# Antibody Fv substitutions against a minor tail protein

Target, minor tail protein: MSYLIDQNGDTFDVRVVGLEDPLATAYPEMYGGEPTPQWVVDVTGIAEDLEPIKVVDFEQAYRTLQVIGRVYEAGGGGS

Starting Fv, with heavy chain (HC) and light chain (LC) each numbered sequentially: VH: EVKLVESEGGLVQPGSSMKFSCTASGFTINSRSNAWVRQVPGKGLEWVANISDEGDRIDYLDSLKSRFIISRDNAKNILYLQMSSLKSEDTATYYCAREKYSDAFGYWGQGTTLTVSS VL: DIVMTQSQKFMSTSVGDRVSVTCKASQNIGTGLAWYQQKPGQSPKALIYSASRRASGVPDRFTGSGSGTDFTLTINNVQSEDLAYFCQQYYKLPFTFGGGTKLEIK

Structure prediction before any mutation:
């Protein structure tokens, strides 16, 4: 097993062995302390200059994390 | 590389107007919410204004909303702060900032100093 | 408005020490709190978000704790730099900051 998805509150991380920071983090989009309908998937753990992925709900956010984890796993733990 | 760069500051007289710009590189300015935050030398930080990623929400510190306007040009990747009727208490270093996490400003410009003095 | 209070303005410490910086909110803000570090002449840098989560690239000698009204930033193995630390509530507008705590390294 090369990745897992951790939950803490409404935040979900894709974590891998050997990396201190998560590959990706998903959370509800916030404005002024209030959630919006959208979710954000932060992918800067893959590369600093990657834009966040905005998705319409939790299901899409979680699916995005799973894809990221599977792609990392298929690449042999390197990317 | 990912960065925010504010336009040059200045010295102006009370009652003057000033417009700061903040140019984003390495990311799209409207990918997250943006803010202006100011810091008076020797004092704490003060939030000035927010604009949402879609631009449909704009909020100001109540004491400033009649004189300050936040705006954004997404095509040029620039955030703006228009300030009018400037007062000596507006003297500060102004930072543009970008939300990165659910509840923090993850990116800050280098800061630009406005001095309002007679 | 939510008032954020950092009662210690200055703290004397030594390289290698463990230091706790405190922050108190005037009302319950849950975990909607961030910690920032600011070096002289530089802009703030996010250390902690959601009260206890480290920002990317921040070493594990920085830990955040607390919820509700009382929050702590713990700095293990203090380094030789003259730094300030600010808390900020991100719970509701207007966002407000603590007055800051400046470490004086001897």
């Amino acid at each position: 097993m090369s990745y897992l998805i951790d939950q803490n509150g409404d935040t979900f991380d894709v974590r891998v062995v050997g990396l201190e920071d998560p590959l990706a983090t998903a959370y509800p989009e916030m404005y002024g302390g209030e959630p919006t309908p959208q979710w954000v998937v932060d992918v800067t753990g893959i590369a600093e200059d990657l834009e966040p992925i905005k998705v319409v709900d939790f299901e899409q956010a979680y699916r995005t994390l799973q894809v990221i984890g599977r792609v990392y796993e298929a690449g042999g733990g390197g990317s | 590389e990912v960065k925010l760069v504010e336009s040059e500051g200045g010295l102006v007289q009370p009652g003057s107007s000033m417009k700061f710009s903040c140019t984003a590189s390495g990311f799209t300015i409207n990918s997250r919410s943006n803010a202006w935050v100011r810091q008076v030398p020797g004092k704490g930080l003060e939030w000035v204004a927010n604009i949402s990623d879609e631009g449909d929400r704009i909020d100001y510190l109540d004491s400033l909303k009649s004189r300050f306007i936040i705006s954004r040009d997404n095509a040029k990747n620039i955030l703006y702060l228009q300030m009018s009727s400037l007062k000596s208490e507006d003297t500060a270093t102004y930072y543009c900032a970008r939300e990165k996490y659910s509840d923090a400003f993850g990116y800050w410009g280098q800061g630009t100093t406005l001095t309002v003095s007679s | 408005d939510i008032v954020m209070t950092q009662s210690q303005k200055f703290m004397s410490t030594s390289v290698g020490d463990r230091v706790s910086v405190t922050c108190k909110a005037s009302q319950n803000i849950g975990t909607g709190l961030a910690w920032y570090q600011q070096k002289p002449g530089q802009s703030p840098k996010a250390l902690i978000y959601s009260a206890s989560r480290r920002a990317s690239g921040v070493p594990d000698r920085f830990t955040g704790s607390g919820s509700g009204t009382d929050f702590t930033l713990t700095i293990n193995n203090v380094q030789s730099e003259d730094l300030a630390y600010f808390c900020q509530q991100y719970y509701k507008l207007p966002f407000t900051f603590g007055g800051g705590t400046k470490l004086e390294i001897k």

All structures and binding effects described here are computed, and would need confirmation by experiment.

Variant 1. The predicted effect of HC S52T/LC R53V on target engagement is a large reduction relative to the starting design, the initial parent. In CDR-L2, LC R53 packs against target T11 and forms a salt bridge with D13, despite lying near the positive R15. Valine only grazes target N8. HC T52, in CDR-H2, still rests against target Y31, but the pose shifts and CDR-H1 loses contacts with target Y27, E51 and P52. The missing salt bridge is a plausible cause, although the added threonine methyl may contribute. The parent is retained.

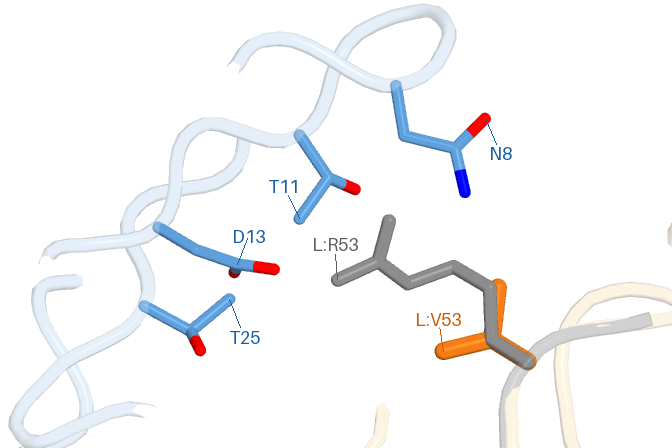
LC R53V is shown with target N8, T11, D13 and T25, with the old side chain in gray, the new one in orange and target residues in blue. In every panel, a dashed line is a polar contact in that particular model; some don't hold up in repeat predictions, and the text doesn't count them.

Variant 2. For HC D53S/S102R, the predicted binding outlook is positive. In CDR-H2, HC D53 pairs with target K54 but also sits near the negative E29. Serine keeps a hydrogen bond to K54 without that repulsion. In CDR-H3, HC S102 touches only target Y27, whereas arginine packs against Y27 and M30 and reaches D10 to form a salt bridge. Both substitutions plausibly suit this acidic surface, and together they appear to outweigh the loss of hydrogen bonds from HC T28 to target E51. This variant becomes the parent.

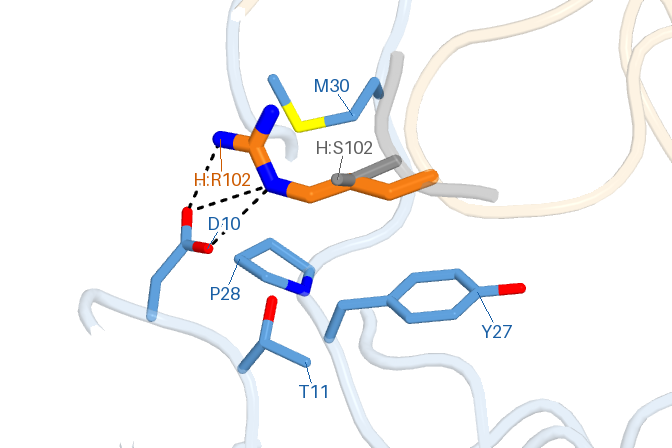
HC S102R is shown with target D10, T11, Y27, P28 and M30.

Variant 3. The HC T28K/D103G change seems to help predicted binding. Neither original residue has a stable target contact in the parent. HC K28, in CDR-H1, lies against target E51 and makes a backbone hydrogen bond to it, while HC G103, in CDR-H3, just brushes M30. HC R32 also gains a salt bridge with target D42. Adding a positive charge and removing a negative one may improve electrostatic complementarity, though their separate shares are unknown. Both substitutions pass into the new parent.

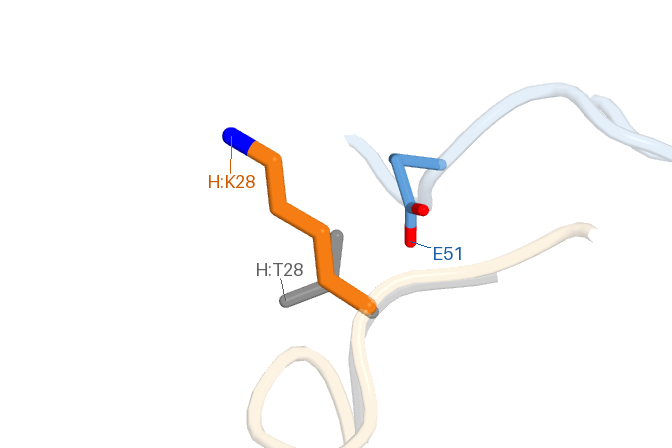
HC T28K is shown with target E51, with the old binder superimposed on the new pose.

Variant 4. With HC N50T/Y101M, predicted binding holds steady. Threonine at position 50 in CDR-H2 preserves asparagine's packing and backbone hydrogen bond with target Y31, as might be expected of another small polar residue. At position 101 in CDR-H3, methionine trades a backbone hydrogen bond to target Y27 for packing against it. Elsewhere, HC K100 gains a salt bridge with target D42, and HC S31 loses its bond to K54. The exchanges appear to balance, and the parent stays.

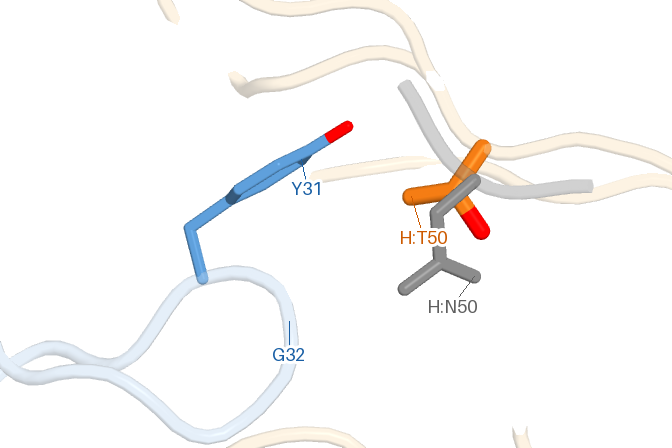
HC N50T is shown with target Y31 and G32.

Variant 5. The binder is changed by HC K100Q/R102G, and the predicted consequence is impaired binding. Position 100 in CDR-H3 exchanges a hydrogen bond to target T44 for one to D42. Glycine at 102 gives up the D10 salt bridge and the Y27 contacts, only skimming target M30 and G33. The loop thus loses two positive charges and a long packing surface, which probably explains the decline. The parent is kept.

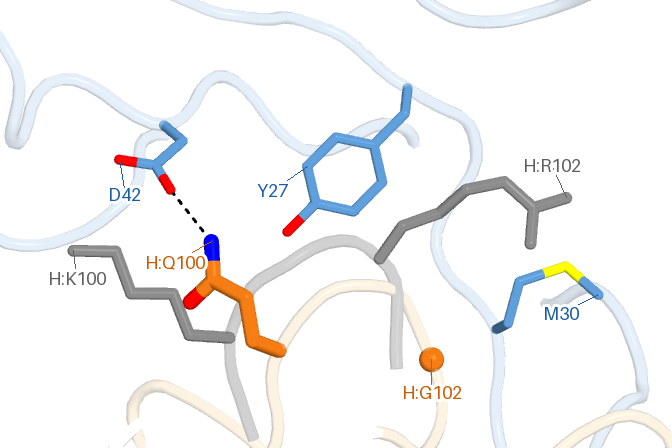
HC K100Q/R102G is shown with target Y27, M30 and D42, with the old binder superimposed on the new pose.

Variant 6. Introducing HC F27H/D59Y gives a large decline in predicted binding. In CDR-H2, HC D59 packs against target Y31 and makes two hydrogen bonds with it, while tyrosine retains only the packing. Position 27 in CDR-H1 has little contact with target E51 as either residue, although histidine could disturb the loop's internal packing. HC R102 also loses some contact with target D10 and Y27. An extra aromatic ring seems a poor replacement for polar recognition of Y31, and the variant is set aside.

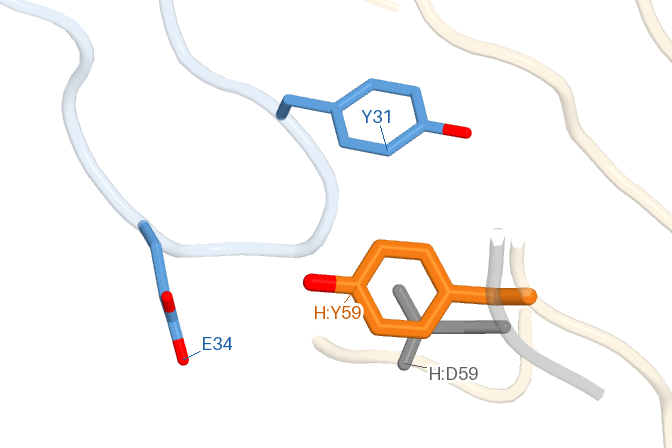
HC D59Y is shown with target Y31 and E34.

Variant 7. The computed effect of HC G26S/I51T leaves target engagement comparable to the parent's. Position 26 in CDR-H1 grazes target D49, and position 51 in CDR-H2 grazes Y31, both before and after substitution. The new hydroxyl groups find no partners on the target, consistent with their peripheral placement. The parent is unchanged.

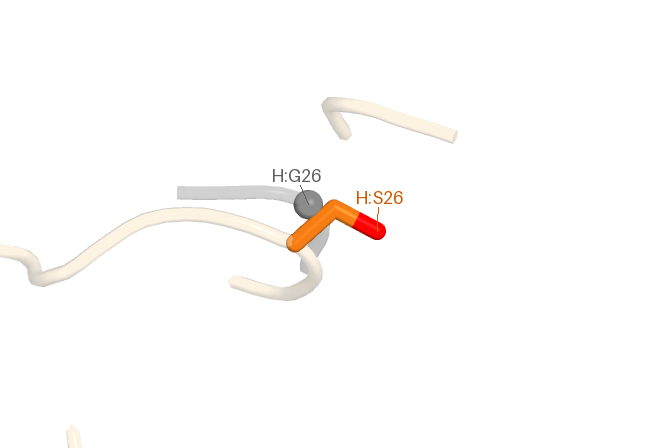
HC G26S is shown, with no target residue near enough to be drawn.

Variant 8. For HC G26A/R102P, the predicted binding outlook is negative. HC A26 remains at the margin near target D49. Proline at 102 packs against target Y27 but loses arginine's backbone hydrogen bond to it, the D10 salt bridge and the M30 contact. With no charge and no amide hydrogen, proline is the likelier cause. A new salt bridge from HC E54 to target K54 does not compensate, so the parent stands.

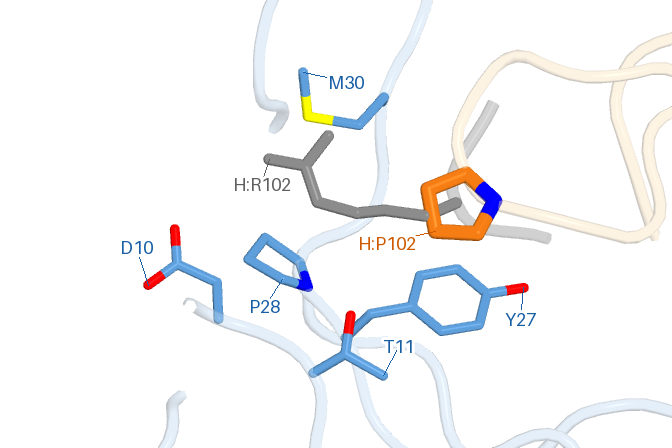
HC R102P is shown with target D10, T11, Y27, P28 and M30.

Variant 9. The HC E99G/Y101Q change seems to hurt predicted binding severely. In the parent's CDR-H3, HC E99 lightly touches target Y27 and HC Y101 makes a backbone hydrogen bond to it. The variant yields no reliable bound structure, so contacts cannot explain the result. Methionine was tolerated at 101, suggesting that tyrosine itself is dispensable. Glycine may loosen the loop, or glutamine may be too polar. Neither is adopted.

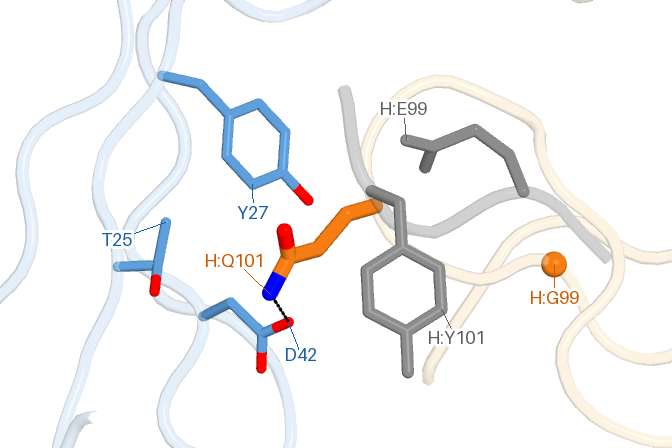
HC E99G/Y101Q is shown with target T25, Y27 and D42.

Variant 10. With HC N50F/LC R53Y, predicted binding weakens sharply. HC F50 packs against target Y31 but lacks the backbone hydrogen bond that asparagine and threonine support, and HC D59 loses its backbone bond to Y31 too. LC Y53 packs and hydrogen-bonds with target N8, abandoning T11 and the D13 salt bridge. Crowding beside Y31 and loss of the charge pair may both matter. The parent remains.

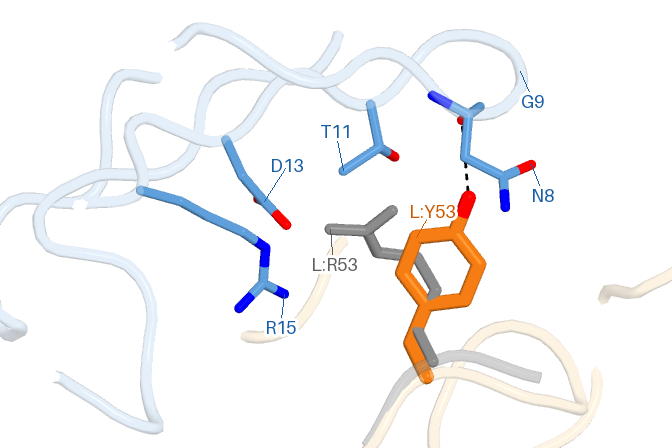
LC R53Y is shown with target N8, G9, T11, D13 and R15.

Variant 11. The binder receives HC R102I/LC R53L, and impaired binding is predicted to follow. HC I102 packs against target T11, Y27 and M30, while LC L53 packs against N8. The salt bridges to target D10 and D13 both disappear. Because considerable packing survives, the result suggests that hydrophobic bulk cannot replace the charges of these arginines. The parent is retained.

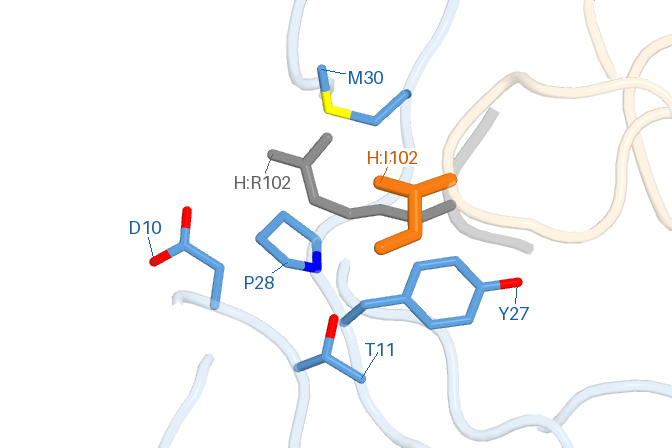
HC R102I is shown with target D10, T11, Y27, P28 and M30.

Variant 12. Making HC N50R/I58T in CDR-H2 produces a steep decline in predicted binding. In the parent, HC N50 packs and hydrogen-bonds with target Y31, which HC I58 only grazes. No dependable pose emerges for the variant, leaving the cause uncertain. Taken with the threonine and phenylalanine variants, the result is consistent with limited room at position 50, even for a positive residue. The variant is not carried forward.

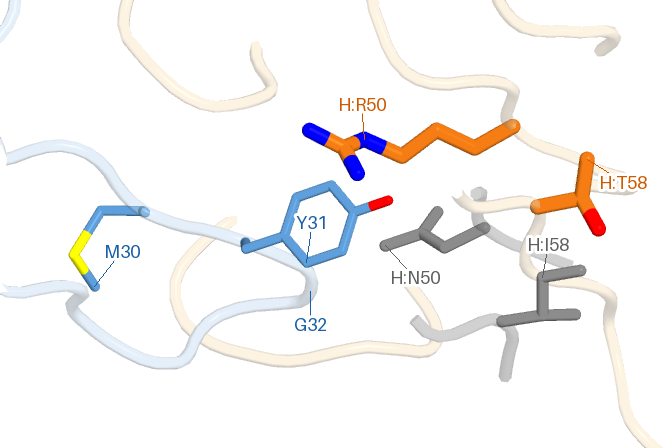
HC N50R/I58T is shown with target M30, Y31 and G32.

Variant 13. The predicted effect of HC R102A/G103D is reduced target engagement relative to the parent. Alanine keeps some packing against target Y27 but reaches neither D10 nor M30. The restored HC D103 makes no lasting contact, and HC R32 loses the salt bridge to target D42 that appeared in variant 3. This supports a preference for a more positive CDR-H3, and the parent stays.

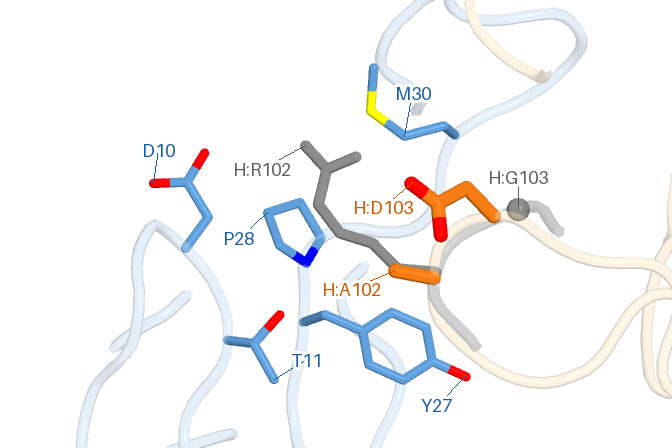
HC R102A/G103D is shown with target D10, T11, Y27, P28 and M30.

Variant 14. For HC I51G/LC S56G, the computed binding outlook is negative. In CDR-L2, LC S56 hydrogen-bonds to target D21, whereas glycine only brushes T44. HC position 51 stays marginal to target Y31, but glycine there may remove structural support that threonine preserved. LC R54 gains a salt bridge with D21, yet HC V2 leaves target E48 and D49, and HC K28 loses its bond to E51. These scattered losses suggest a subtly altered fit. The parent is kept.

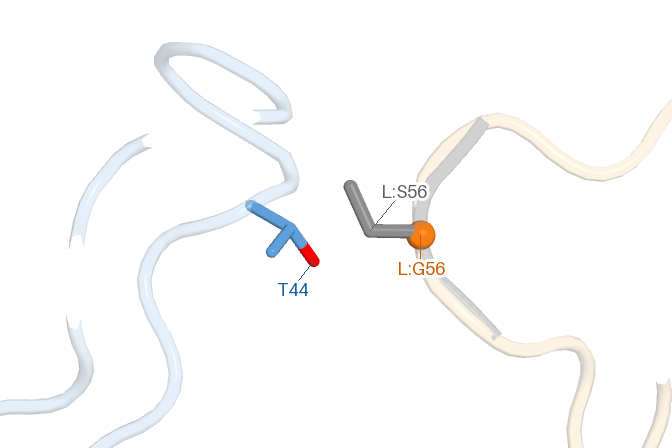
LC S56G is shown with target T44, with the old binder superimposed on the new pose.

Variant 15. The LC Y91W/F95Y change in CDR-L3 seems to do essentially nothing to predicted binding. LC W91, like tyrosine, only skirts target G32 and G33. LC Y95 retains phenylalanine's packing against G32 and adds a hydrogen bond to its backbone. HC K100 and Y101 gain contacts, but HC N50 and D59 lose their backbone bonds to target Y31. Gains and losses apparently offset each other, and the parent stands.

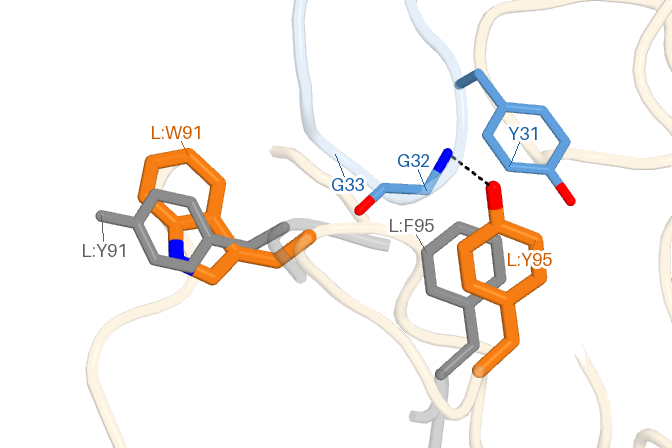
LC Y91W/F95Y is shown with target Y31, G32 and G33.

The best design overall is variant 3, which carries HC T28K/D53S/S102R/D103G. It has a confidently modelled interface and is predicted to bind far better than the starting Fv.

Final sequence: VH: EVKLVESEGGLVQPGSSMKFSCTASGFKINSRSNAWVRQVPGKGLEWVANISSEGDRIDYLDSLKSRFIISRDNAKNILYLQMSSLKSEDTATYYCAREKYRGAFGYWGQGTTLTVSS VL: DIVMTQSQKFMSTSVGDRVSVTCKASQNIGTGLAWYQQKPGQSPKALIYSASRRASGVPDRFTGSGSGTDFTLTINNVQSEDLAYFCQQYYKLPFTFGGGTKLEIK

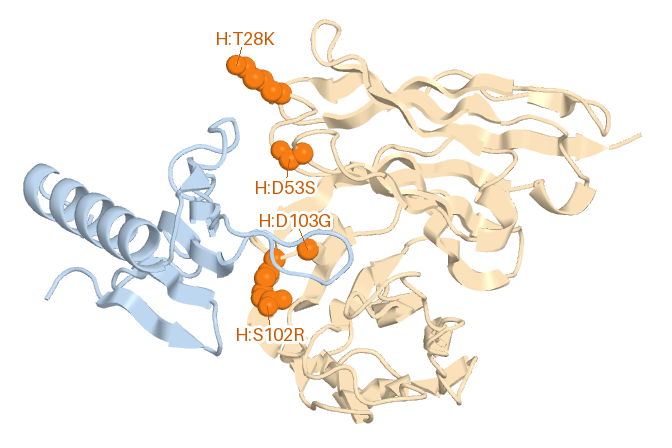
The whole final complex is shown with the target in pale blue, the binder in pale orange and side chains that differ from the start as orange spheres.

The predictions favor a binder that meets this target's acidic residues with well-placed positive side chains. The most consistent evidence supports arginine at HC 102, pairing with target D10 while packing against Y27 and M30, and at LC 53, pairing with D13. Every variant that replaces either arginine fares worse, although each includes a second substitution. HC R32 and R98 add salt bridges to target D42 and E51. The preferred combination also has lysine at HC 28 and neutral, small residues at HC 53 and 103.

Around target Y31, the models favor compact polar residues: asparagine or threonine at HC 50, and aspartate at HC 59. They also favor keeping LC S56 beside target D21, while either phenylalanine or tyrosine at LC 95 can cover G32. Substitutions best avoided are bulky residues at HC 50 and 59, uncharged replacements for HC R102 and LC R53, and, more tentatively, glycine at HC 51 or 99.